# Designing a minibinder for kinesin light chain 4

Our target was kinesin light chain 4 (KLC 4) from *Cladocopium goreaui*.

Target sequence: MNNLAALLRQQGKLAEAEELQRKALAGRETQLGARHPATLGSINNLALVLKQQGKLDEAEGLHRRALEGRESQLGPQHPETLNSVNNLAVLLEEQGKLEEAEGLYRRALTGREGQLGPVHPDTLSSVYNLADLLEVTGSLTEAHQLYLRELRGLEELHGPEHAETRASRRNLERFQRQHGPID

Starting binder: MSDLEKEEAEEAFEEAKEKLYEYLPEEEAEEIVEELEELIKEAPDYKYMNIKRRLRRIVRDLDLRAQ

This is the structural model for those sequences.
């Protein structure tokens, strides 16, 4: 009983968020122009709301627009450009477009490594995202290496007893149990 | 926007918690739930989507066990 009420409340919040984000986007387009960083941020925010509503095709168009704008304004390796790359990858994965999502996850990982370093929290998030997708697509040797890399990075960043490190260790152990020794 | 992402992560956590207690021994479920509570409690705003992805992996794995 409570699950239906919670779902309906969430849908109402998403509709309100969509309305607010469309107003913000329209205002920023008019006042600042289509390629201004604030306008591109509004596009990204609207795309995230649309994705949460399941409006995936419209969200895809907006994420691609934000990515193109950020590439042009900031360059292909800028952290905000790489955030757009990651956001598009997540959406494409939800649409079942797994080969293209993999390419974008690899781009985000490579770019974040170069810009932020190998153990930066965003880099390690990209390591996890790629590993998780590769497990789904059956590239188990590489998924294993990436999960281990995430664990080692989190141990270095936070220490072995930090909650995120423990979650990573539990996930690696789960992976190993489900798929057996990979190497 | 961070409030909505936080609420989604918390909803994903409640789903994961329910399934953990349904499919695992109580002691094991409690250990994992405590770990996840700590993860969510300490999370900066930008981490909620990553946490949600981890939670969805847990739910998926528990659903597979139930089959």
């Amino acid at each position: 009983m409570n699950n239906l009420a919670a779902l309906l409340r969430q849908q109402g919040k998403l509709a309100e968020a969509e309305e607010l984000q469309r107003k913000a986007l329209a205002g920023r387009e008019t006042q600042l122009g289509a390629r201004h960083p604030a306008t591109l941020g509004s596009i990204n925010n609207l795309a995230l709301v649309l994705k949460q509503q399941g409006k995936l095709d419209e969200a895809e168009g907006l994420h691609r627009r934000a990515l193109e704008g950020r590439e042009s304004q900031l360059g292909p390796q800028h952290p905000e450009t790489l955030n757009s790359v990651n956001n598009l990858a997540v959406l494409l994965e939800e649409q079942g477009k797994l080969e293209e999502a993999e390419g974008l996850y690899r781009r985000a990982l490579t770019g974040r490594e170069g810009q932020l370093g190998p153990v930066h929290p965003d880099t390690l998030s990209s390591v996890y995202n790629l590993a998780d997708l590769l497990e789904v697509t059956g590239s188990l040797t590489e998924a294993h290496q990436l999960y281990l890399r995430e664990l080692r990075g989190l141990e270095e960043l936070h220490g072995p007893e930090h909650a995120e490190t423990r979650a990573s260790r539990r996930n690696l152990e789960r992976f190993q149990r489900q798929h057996g020794p990979i190497d | 926007m961070s409030d909505l992402e936080k609420e989604e992560a918390e909803e994903a956590f409640e789903e994961a918690k329910e399934k953990l207690y349904e499919y695992l021994p109580e002691e094991e479920a409690e250990e994992i739930v405590e770990e996840l509570e700590e993860l969510i409690k300490e999370a900066p705003d930008y981490k909620y989507m990553n946490i949600k992805r981890r939670l969805r992996r847990i739910v998926r794995d528990l659903d597979l066990r139930a089959q």

Every structure here was computed, so take each effect on binding as a prediction, not a measurement.

## The middle of helix 3

Our first trial gave the binder alanine in place of Lys47 and leucine in place of Arg54. This binder was predicted to badly underperform the starting sequence, our working design. Lys47 had made a hydrogen bond to the target's Ser125 and a salt bridge to Glu164, which alanine only grazed. Arg54 had lain against Tyr128 and paired with Glu150, whereas leucine rested on Asn171. Losing those charge pairs probably hurt.

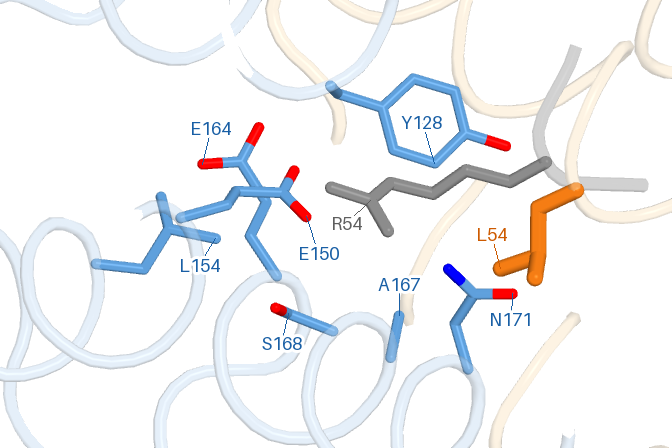
Leucine in place of Arg54 near the target's Tyr128, Glu150 and Asn171, with the old side chain gray, the new one orange and target residues blue. In every panel, a dashed line is a polar contact in that particular model; some don't hold up in repeat predictions, and the text doesn't count them.

Next came asparagine in place of Arg53 and histidine in place of Arg54. The modelled complex formed far less readily, with no reliable placement for the binder. Arg53 had bridged the target's Glu93 and Asp132, hydrogen-bonded to Tyr105 and touched Tyr128 and Asn129. Both replacements were shorter and largely uncharged, presumably a poor match for this acidic surface.

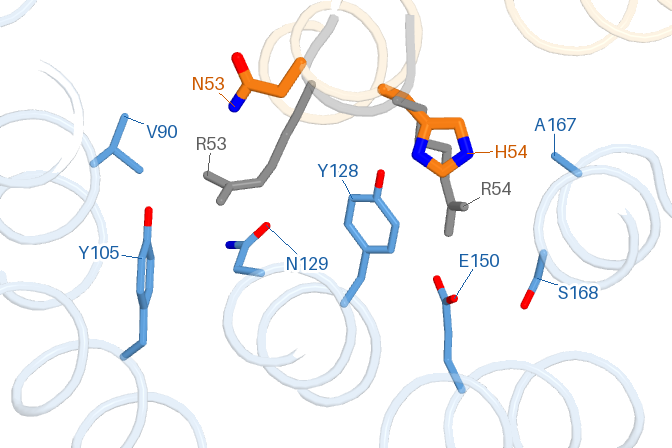
Asparagine and histidine in place of Arg53 and Arg54, laid onto the earlier pose near the target's Tyr105, Tyr128 and Glu150.

We then tried threonine in place of Met1, histidine in place of Asn50 and leucine in place of Arg53. The prediction for binding: strongly unfavorable. No dependable complex emerged. Met1 had covered the target's Asn45 and Val49, and Asn50 had made only glancing contacts. Leucine could not supply Arg53's salt bridges, a plausible cause, though an untested one on its own.

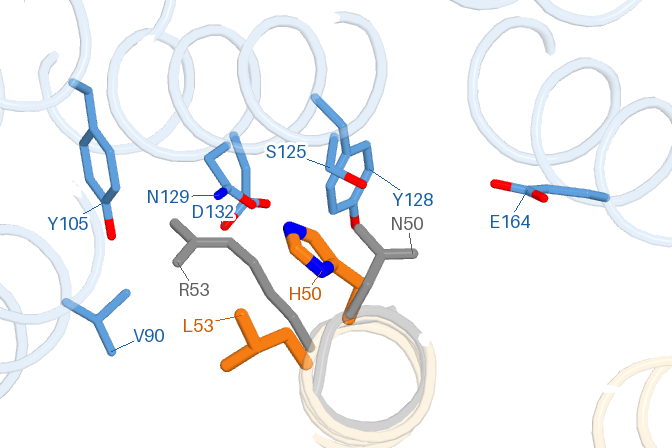
Leucine in place of Arg53 and histidine in place of Asn50, laid onto the earlier pose near the target's Tyr105, Ser125 and Asp132.

## Helix 2 and the target's Ala163 to Arg170

With leucine in place of Ile32 and phenylalanine in place of Leu39, the variant was predicted to bind far less strongly than the working design. Position 32 still leaned on the target's Arg170, while position 39 shifted from Ala163 and Glu164 to Glu164 and Ala167. The ring may have been too bulky, but these contacts hardly explained such a drop.

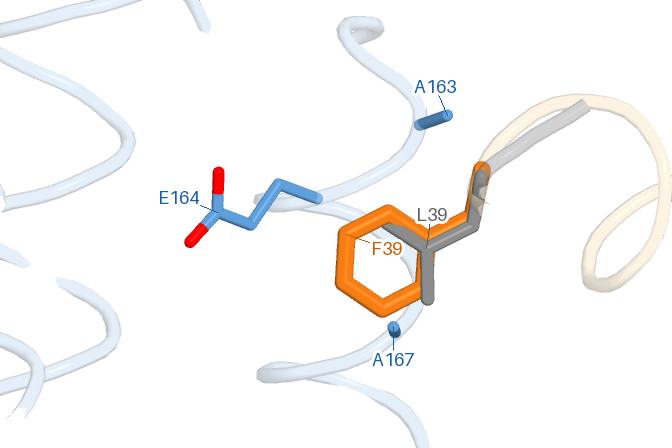
Phenylalanine in place of Leu39 beside the target's Ala163, Glu164 and Ala167.

The binder with arginine in place of Glu7 and isoleucine in place of Glu35 roughly matched the working design in predicted binding. Position 7 traded a salt bridge with the target's Lys13 for a nearby like charge. Position 35 lost its bridges to Arg166 and Arg170, but isoleucine nestled against both and Ala167. That packing, and a new bridge from the binder's Glu28 to Arg170, may have compensated. Neither mutation was kept.

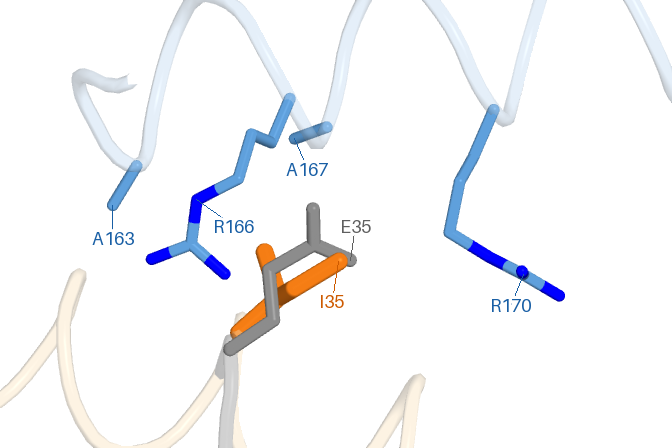
Isoleucine in place of Glu35 among the target's Arg166, Ala167 and Arg170.

## Along helix 3 and across to helix 1

Upon putting arginine in place of Lys47, lysine in place of Arg53 and phenylalanine in place of Arg57, we saw the modelled complex form far less readily. Its arrangement was too uncertain to read. Arg57 had paired with the target's Asp132 and Glu135, which phenylalanine could not do. The other mutations preserved charge, so suspicion fell first on position 57.

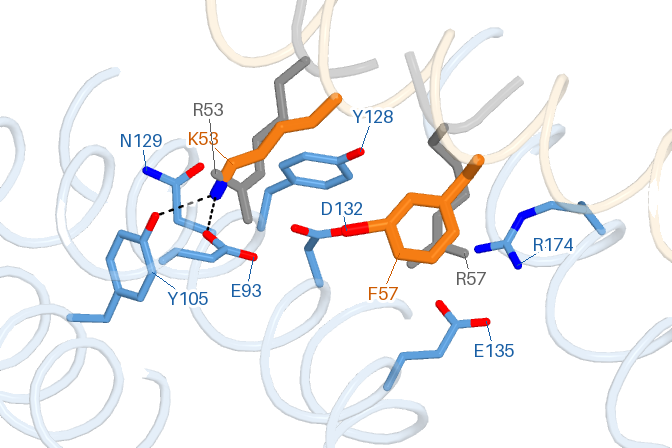
Lysine in place of Arg53 and phenylalanine in place of Arg57 near the target's Glu93, Asp132 and Glu135.

The next trial combined isoleucine in place of Glu38, tyrosine in place of Arg54 and valine in place of Asp61. Its predicted effect on binding was unfavorable. Tyrosine found hydrogen bonds to the target's Tyr128 and Ala167, both involving backbone atoms. But the mutations removed salt bridges to Arg166, Glu150 and Arg174, respectively, and the new contacts apparently did not repay that loss.

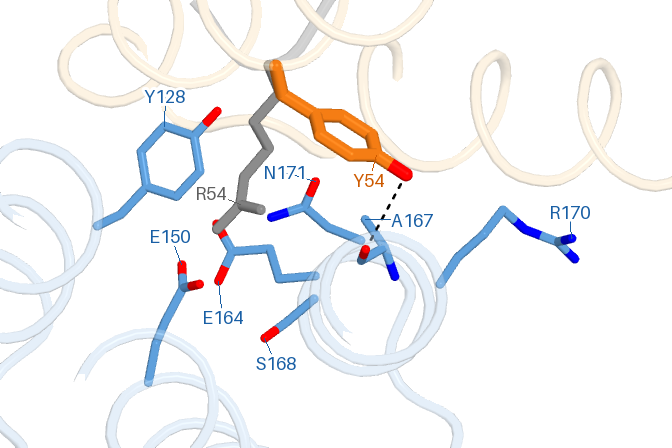
Tyrosine in place of Arg54 near the target's Tyr128, Glu150, Ala167 and Asn171.

We then assessed glutamine in place of Lys47 with tyrosine in place of Arg57. This variant was expected to bind far less strongly than the working design. Glutamine only skimmed the target. Tyrosine hydrogen-bonded to the target's Asp132, but the salt bridges to Asp132 and Glu135 were gone, again suggesting that position 57 needed its charge. Helix 2 also lost bridges to Arg166 and Arg170.

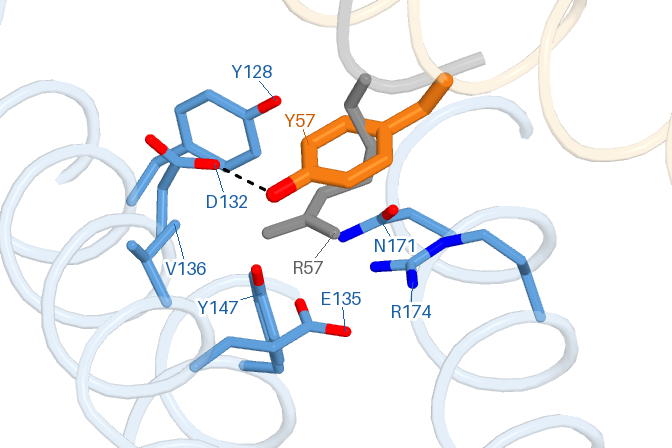
Tyrosine in place of Arg57 near the target's Asp132, Glu135 and Arg174.

The binder with phenylalanine in place of Leu4, glutamine in place of Tyr46 and lysine in place of Arg53 was predicted to outbind the working design. Phenylalanine offered a larger nonpolar surface to the same target residues, Leu14 and Gln52, and position 46 stayed peripheral. Lysine lost the hydrogen bond to Tyr105 but still bridged Glu93 and Asp132. Elsewhere, the binder's Asp61 gained a hydrogen bond to Gln178. We could not divide the credit, and all three mutations entered the working design.

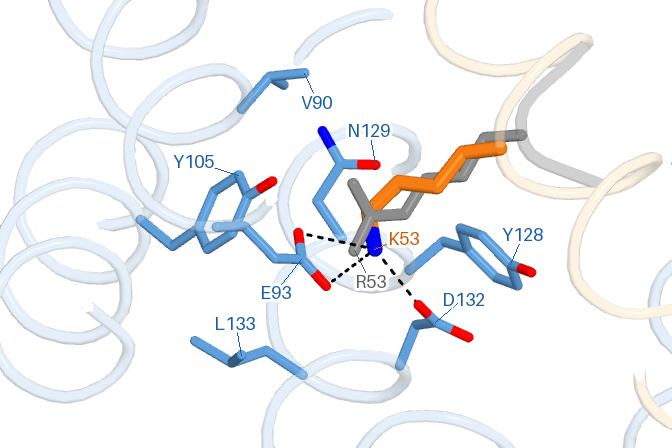
Lysine in place of Arg53 near the target's Glu93, Tyr105 and Asp132.

From there we tried valine in place of Phe4, glutamine in place of Glu35 and isoleucine in place of Lys53. The modelled complex formed far less readily, and the binder could not be placed with confidence. Valine offered less surface, and glutamine lacked the charge that had paired with the target's Arg170. Isoleucine had nothing to offer Glu93 and Asp132, perhaps the heaviest cost.

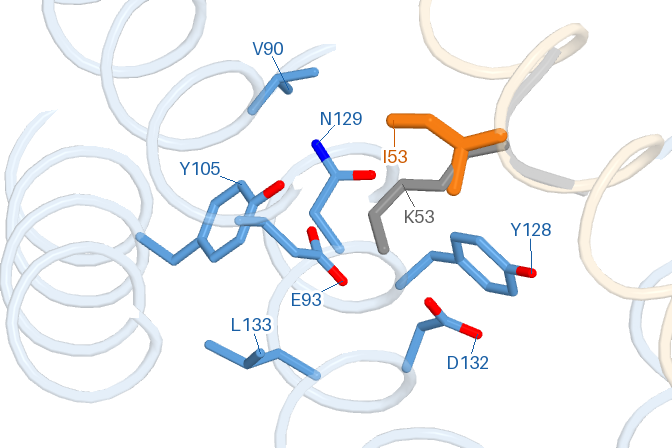
Isoleucine in place of Lys53, laid onto the earlier pose near the target's Glu93, Asn129 and Asp132.

## Helices 2 and 3 together

Next were tyrosine in place of Leu39, tyrosine in place of Arg60 and tryptophan in place of Arg65. The computed effect: strongly unfavorable. Tyr39 hydrogen-bonded to the target's Glu164 and, like phenylalanine earlier, moved from Ala163 to Ala167. The other new rings scarcely engaged the target, and the binder's Asp61 lost its bond to Gln178. A ring at 39 again looked suspect, without being isolated.

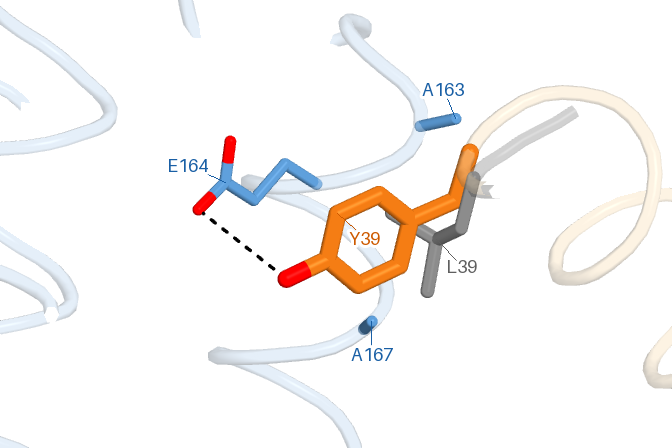
Tyrosine in place of Leu39 beside the target's Ala163, Glu164 and Ala167.

With phenylalanine in place of Leu39 and threonine in place of Lys53, the variant was predicted to bind far less strongly, and gave no trustworthy complex. Threonine was short and neutral where lysine had reached the target's Glu93 and Asp132. Phenylalanine had also appeared in an earlier setback, so either mutation could have contributed.

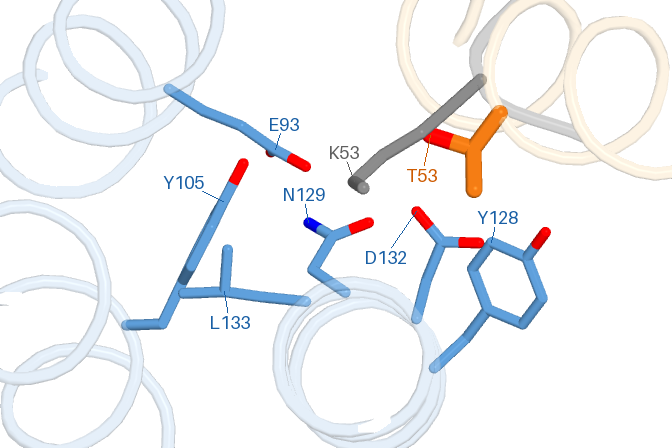
Threonine in place of Lys53, laid onto the earlier pose near the target's Glu93, Tyr128 and Asp132.

The binder with aspartate in place of Glu31, arginine in place of Glu42 and alanine in place of Arg65 underperformed the working design in the prediction. None of the new side chains held a steady contact. Glu31 had bridged to the target's Arg170, and the shorter aspartate probably fell out of reach. Removing Arg65's like charge from beside the target's Arg177 did not save the combination.

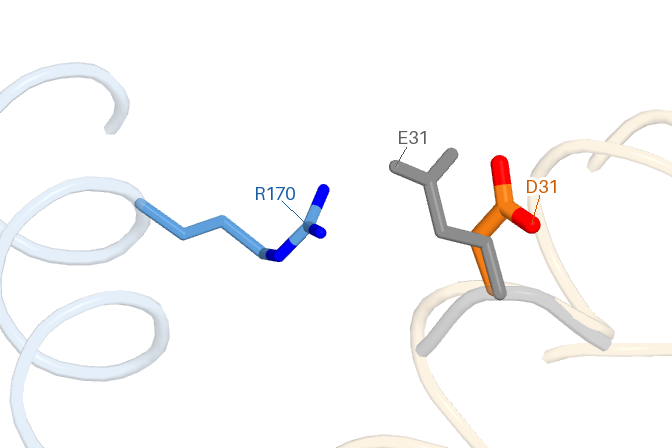
Aspartate in place of Glu31 near the target's Arg170.

We followed with lysine in place of Glu35, methionine in place of Lys53 and glutamate in place of Asp61. The modelled complex formed far less readily, leaving no credible geometry to inspect. Methionine had roughly lysine's length without its charge, hinting that reach alone was insufficient at 53. But Lys35 would also have faced the target's Arg166 and Arg170, where it could have been repelled.

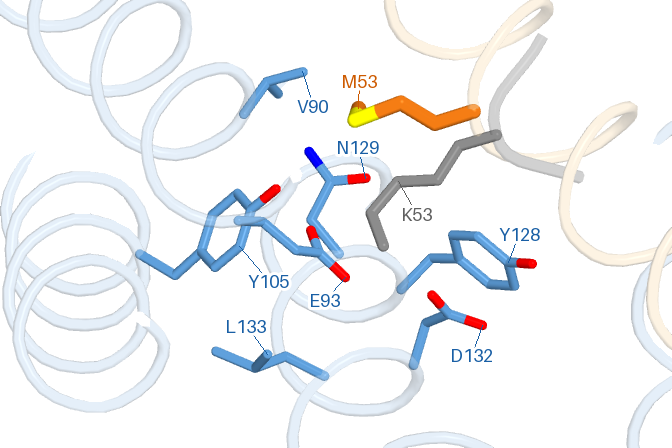
Methionine in place of Lys53, laid onto the earlier pose near the target's Glu93, Asn129 and Asp132.

Then came glutamine in place of Glu35 and valine in place of Glu42. The predicted effect was strongly unfavorable. Glutamine reduced the salt bridge with the target's Arg170 to a hydrogen bond and no longer lay against Arg166 and Ala167, while valine merely brushed His162 and Ala163. Isoleucine had been tolerated at 35, so losing charge and packing together may have been the problem.

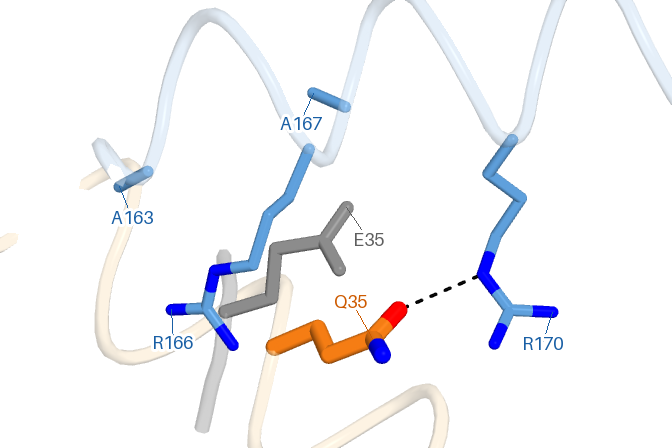
Glutamine in place of Glu35 near the target's Arg166, Ala167 and Arg170.

With aspartate in place of Glu35 and glutamine in place of Lys47, the variant was predicted to bind more strongly than the working design. Aspartate sat against the target's Ala163 and bridged Arg166 as well as Arg170, although the binder's Glu38 let go of Arg166. Glutamine gave up the bridge to Glu164 but hydrogen-bonded to Asp122 and Ser125. It had only skimmed the target in an earlier trial, so its fit seemed to depend on context. Both mutations joined the working design.

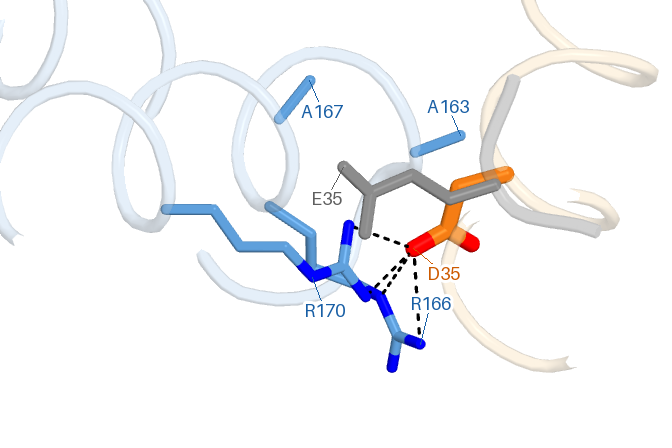
Aspartate in place of Glu35 near the target's Ala163, Arg166 and Arg170.

The binder with glutamate in place of Asp35 and alanine in place of Arg57 was predicted to fall far short of the working design. Glutamate still bridged the target's Arg166 and Arg170. Alanine, however, surrendered the bridges to Asp132 and Glu135 and the contact with Arg174, making it the likelier cause. The binder's Arg60 paired with Asp132 instead, apparently an inadequate substitute.

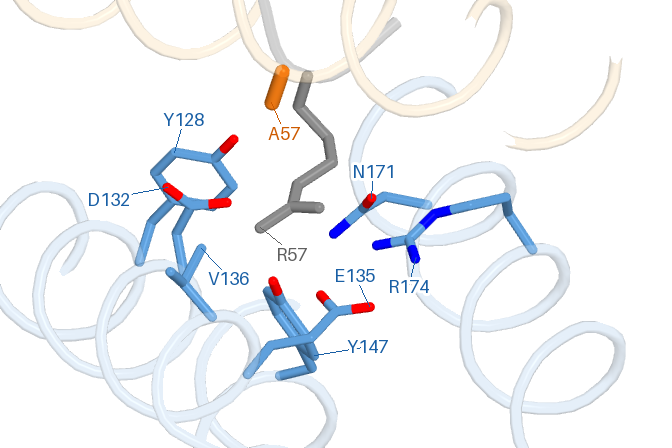
Alanine in place of Arg57 near the target's Asp132, Glu135 and Arg174.

## The edges of helices 1 and 2

With lysine in place of Glu11 and aspartate in place of Glu42, the modelled complex formed about as readily as the working design's. Position 11 grazed the target's Gln10 both before and after, and position 42 had no lasting contact either way. That probably explained why even a charge reversal mattered little. Neither mutation was kept.

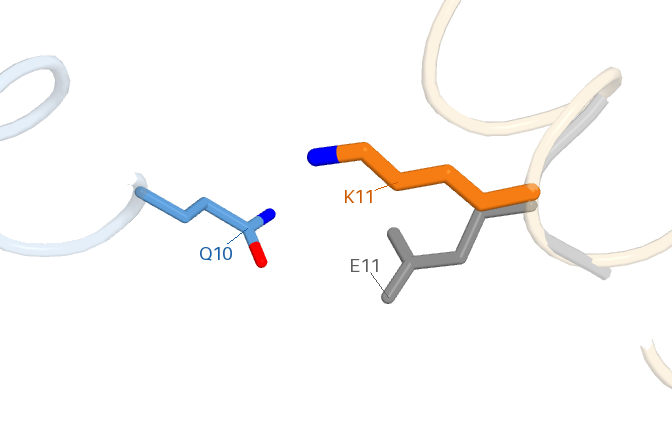
Lysine in place of Glu11 near the target's Gln10.

## What the target asks of a binder

The best design carried phenylalanine in place of Leu4, aspartate in place of Glu35, glutamine in place of Tyr46, glutamine in place of Lys47 and lysine in place of Arg53. It was predicted to bind far better than the starting binder, with a confidently modelled interface.

Final binder: MSDFEKEEAEEAFEEAKEKLYEYLPEEEAEEIVEDLEELIKEAPDQQYMNIKKRLRRIVRDLDLRAQ

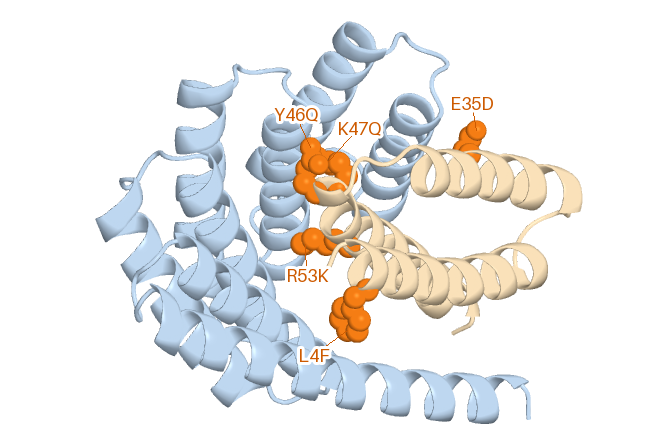
The whole final complex, with the target pale blue, the binder pale orange and side chains that differ from the start shown as orange spheres.

So what did the predictions favor? Above all, they favored long, positive side chains on helix 3: lysine or arginine at 53 for the target's Glu93 and Asp132, arginine at 54 for Tyr128 and Glu150, and arginine at 57 for Asp132 and Glu135. Nearby, the binder's Gln47 suited the target's Asp122 and Ser125.

On helix 2, they favored acids facing the target's Arg166 and Arg170, with aspartate at 35 and the longer glutamate at 31, alongside leucine at 39. Near the binder's N-terminus, the best design laid nonpolar Met1 and Phe4 over the target's Leu14, Leu48 and Val49.

They argued against neutral residues at binder positions 53, 54 and 57, aromatic rings at 39, and glutamine or lysine at 35. Because mutations always came in groups, these preferences remained inferences, best supported where a pattern recurred across trials.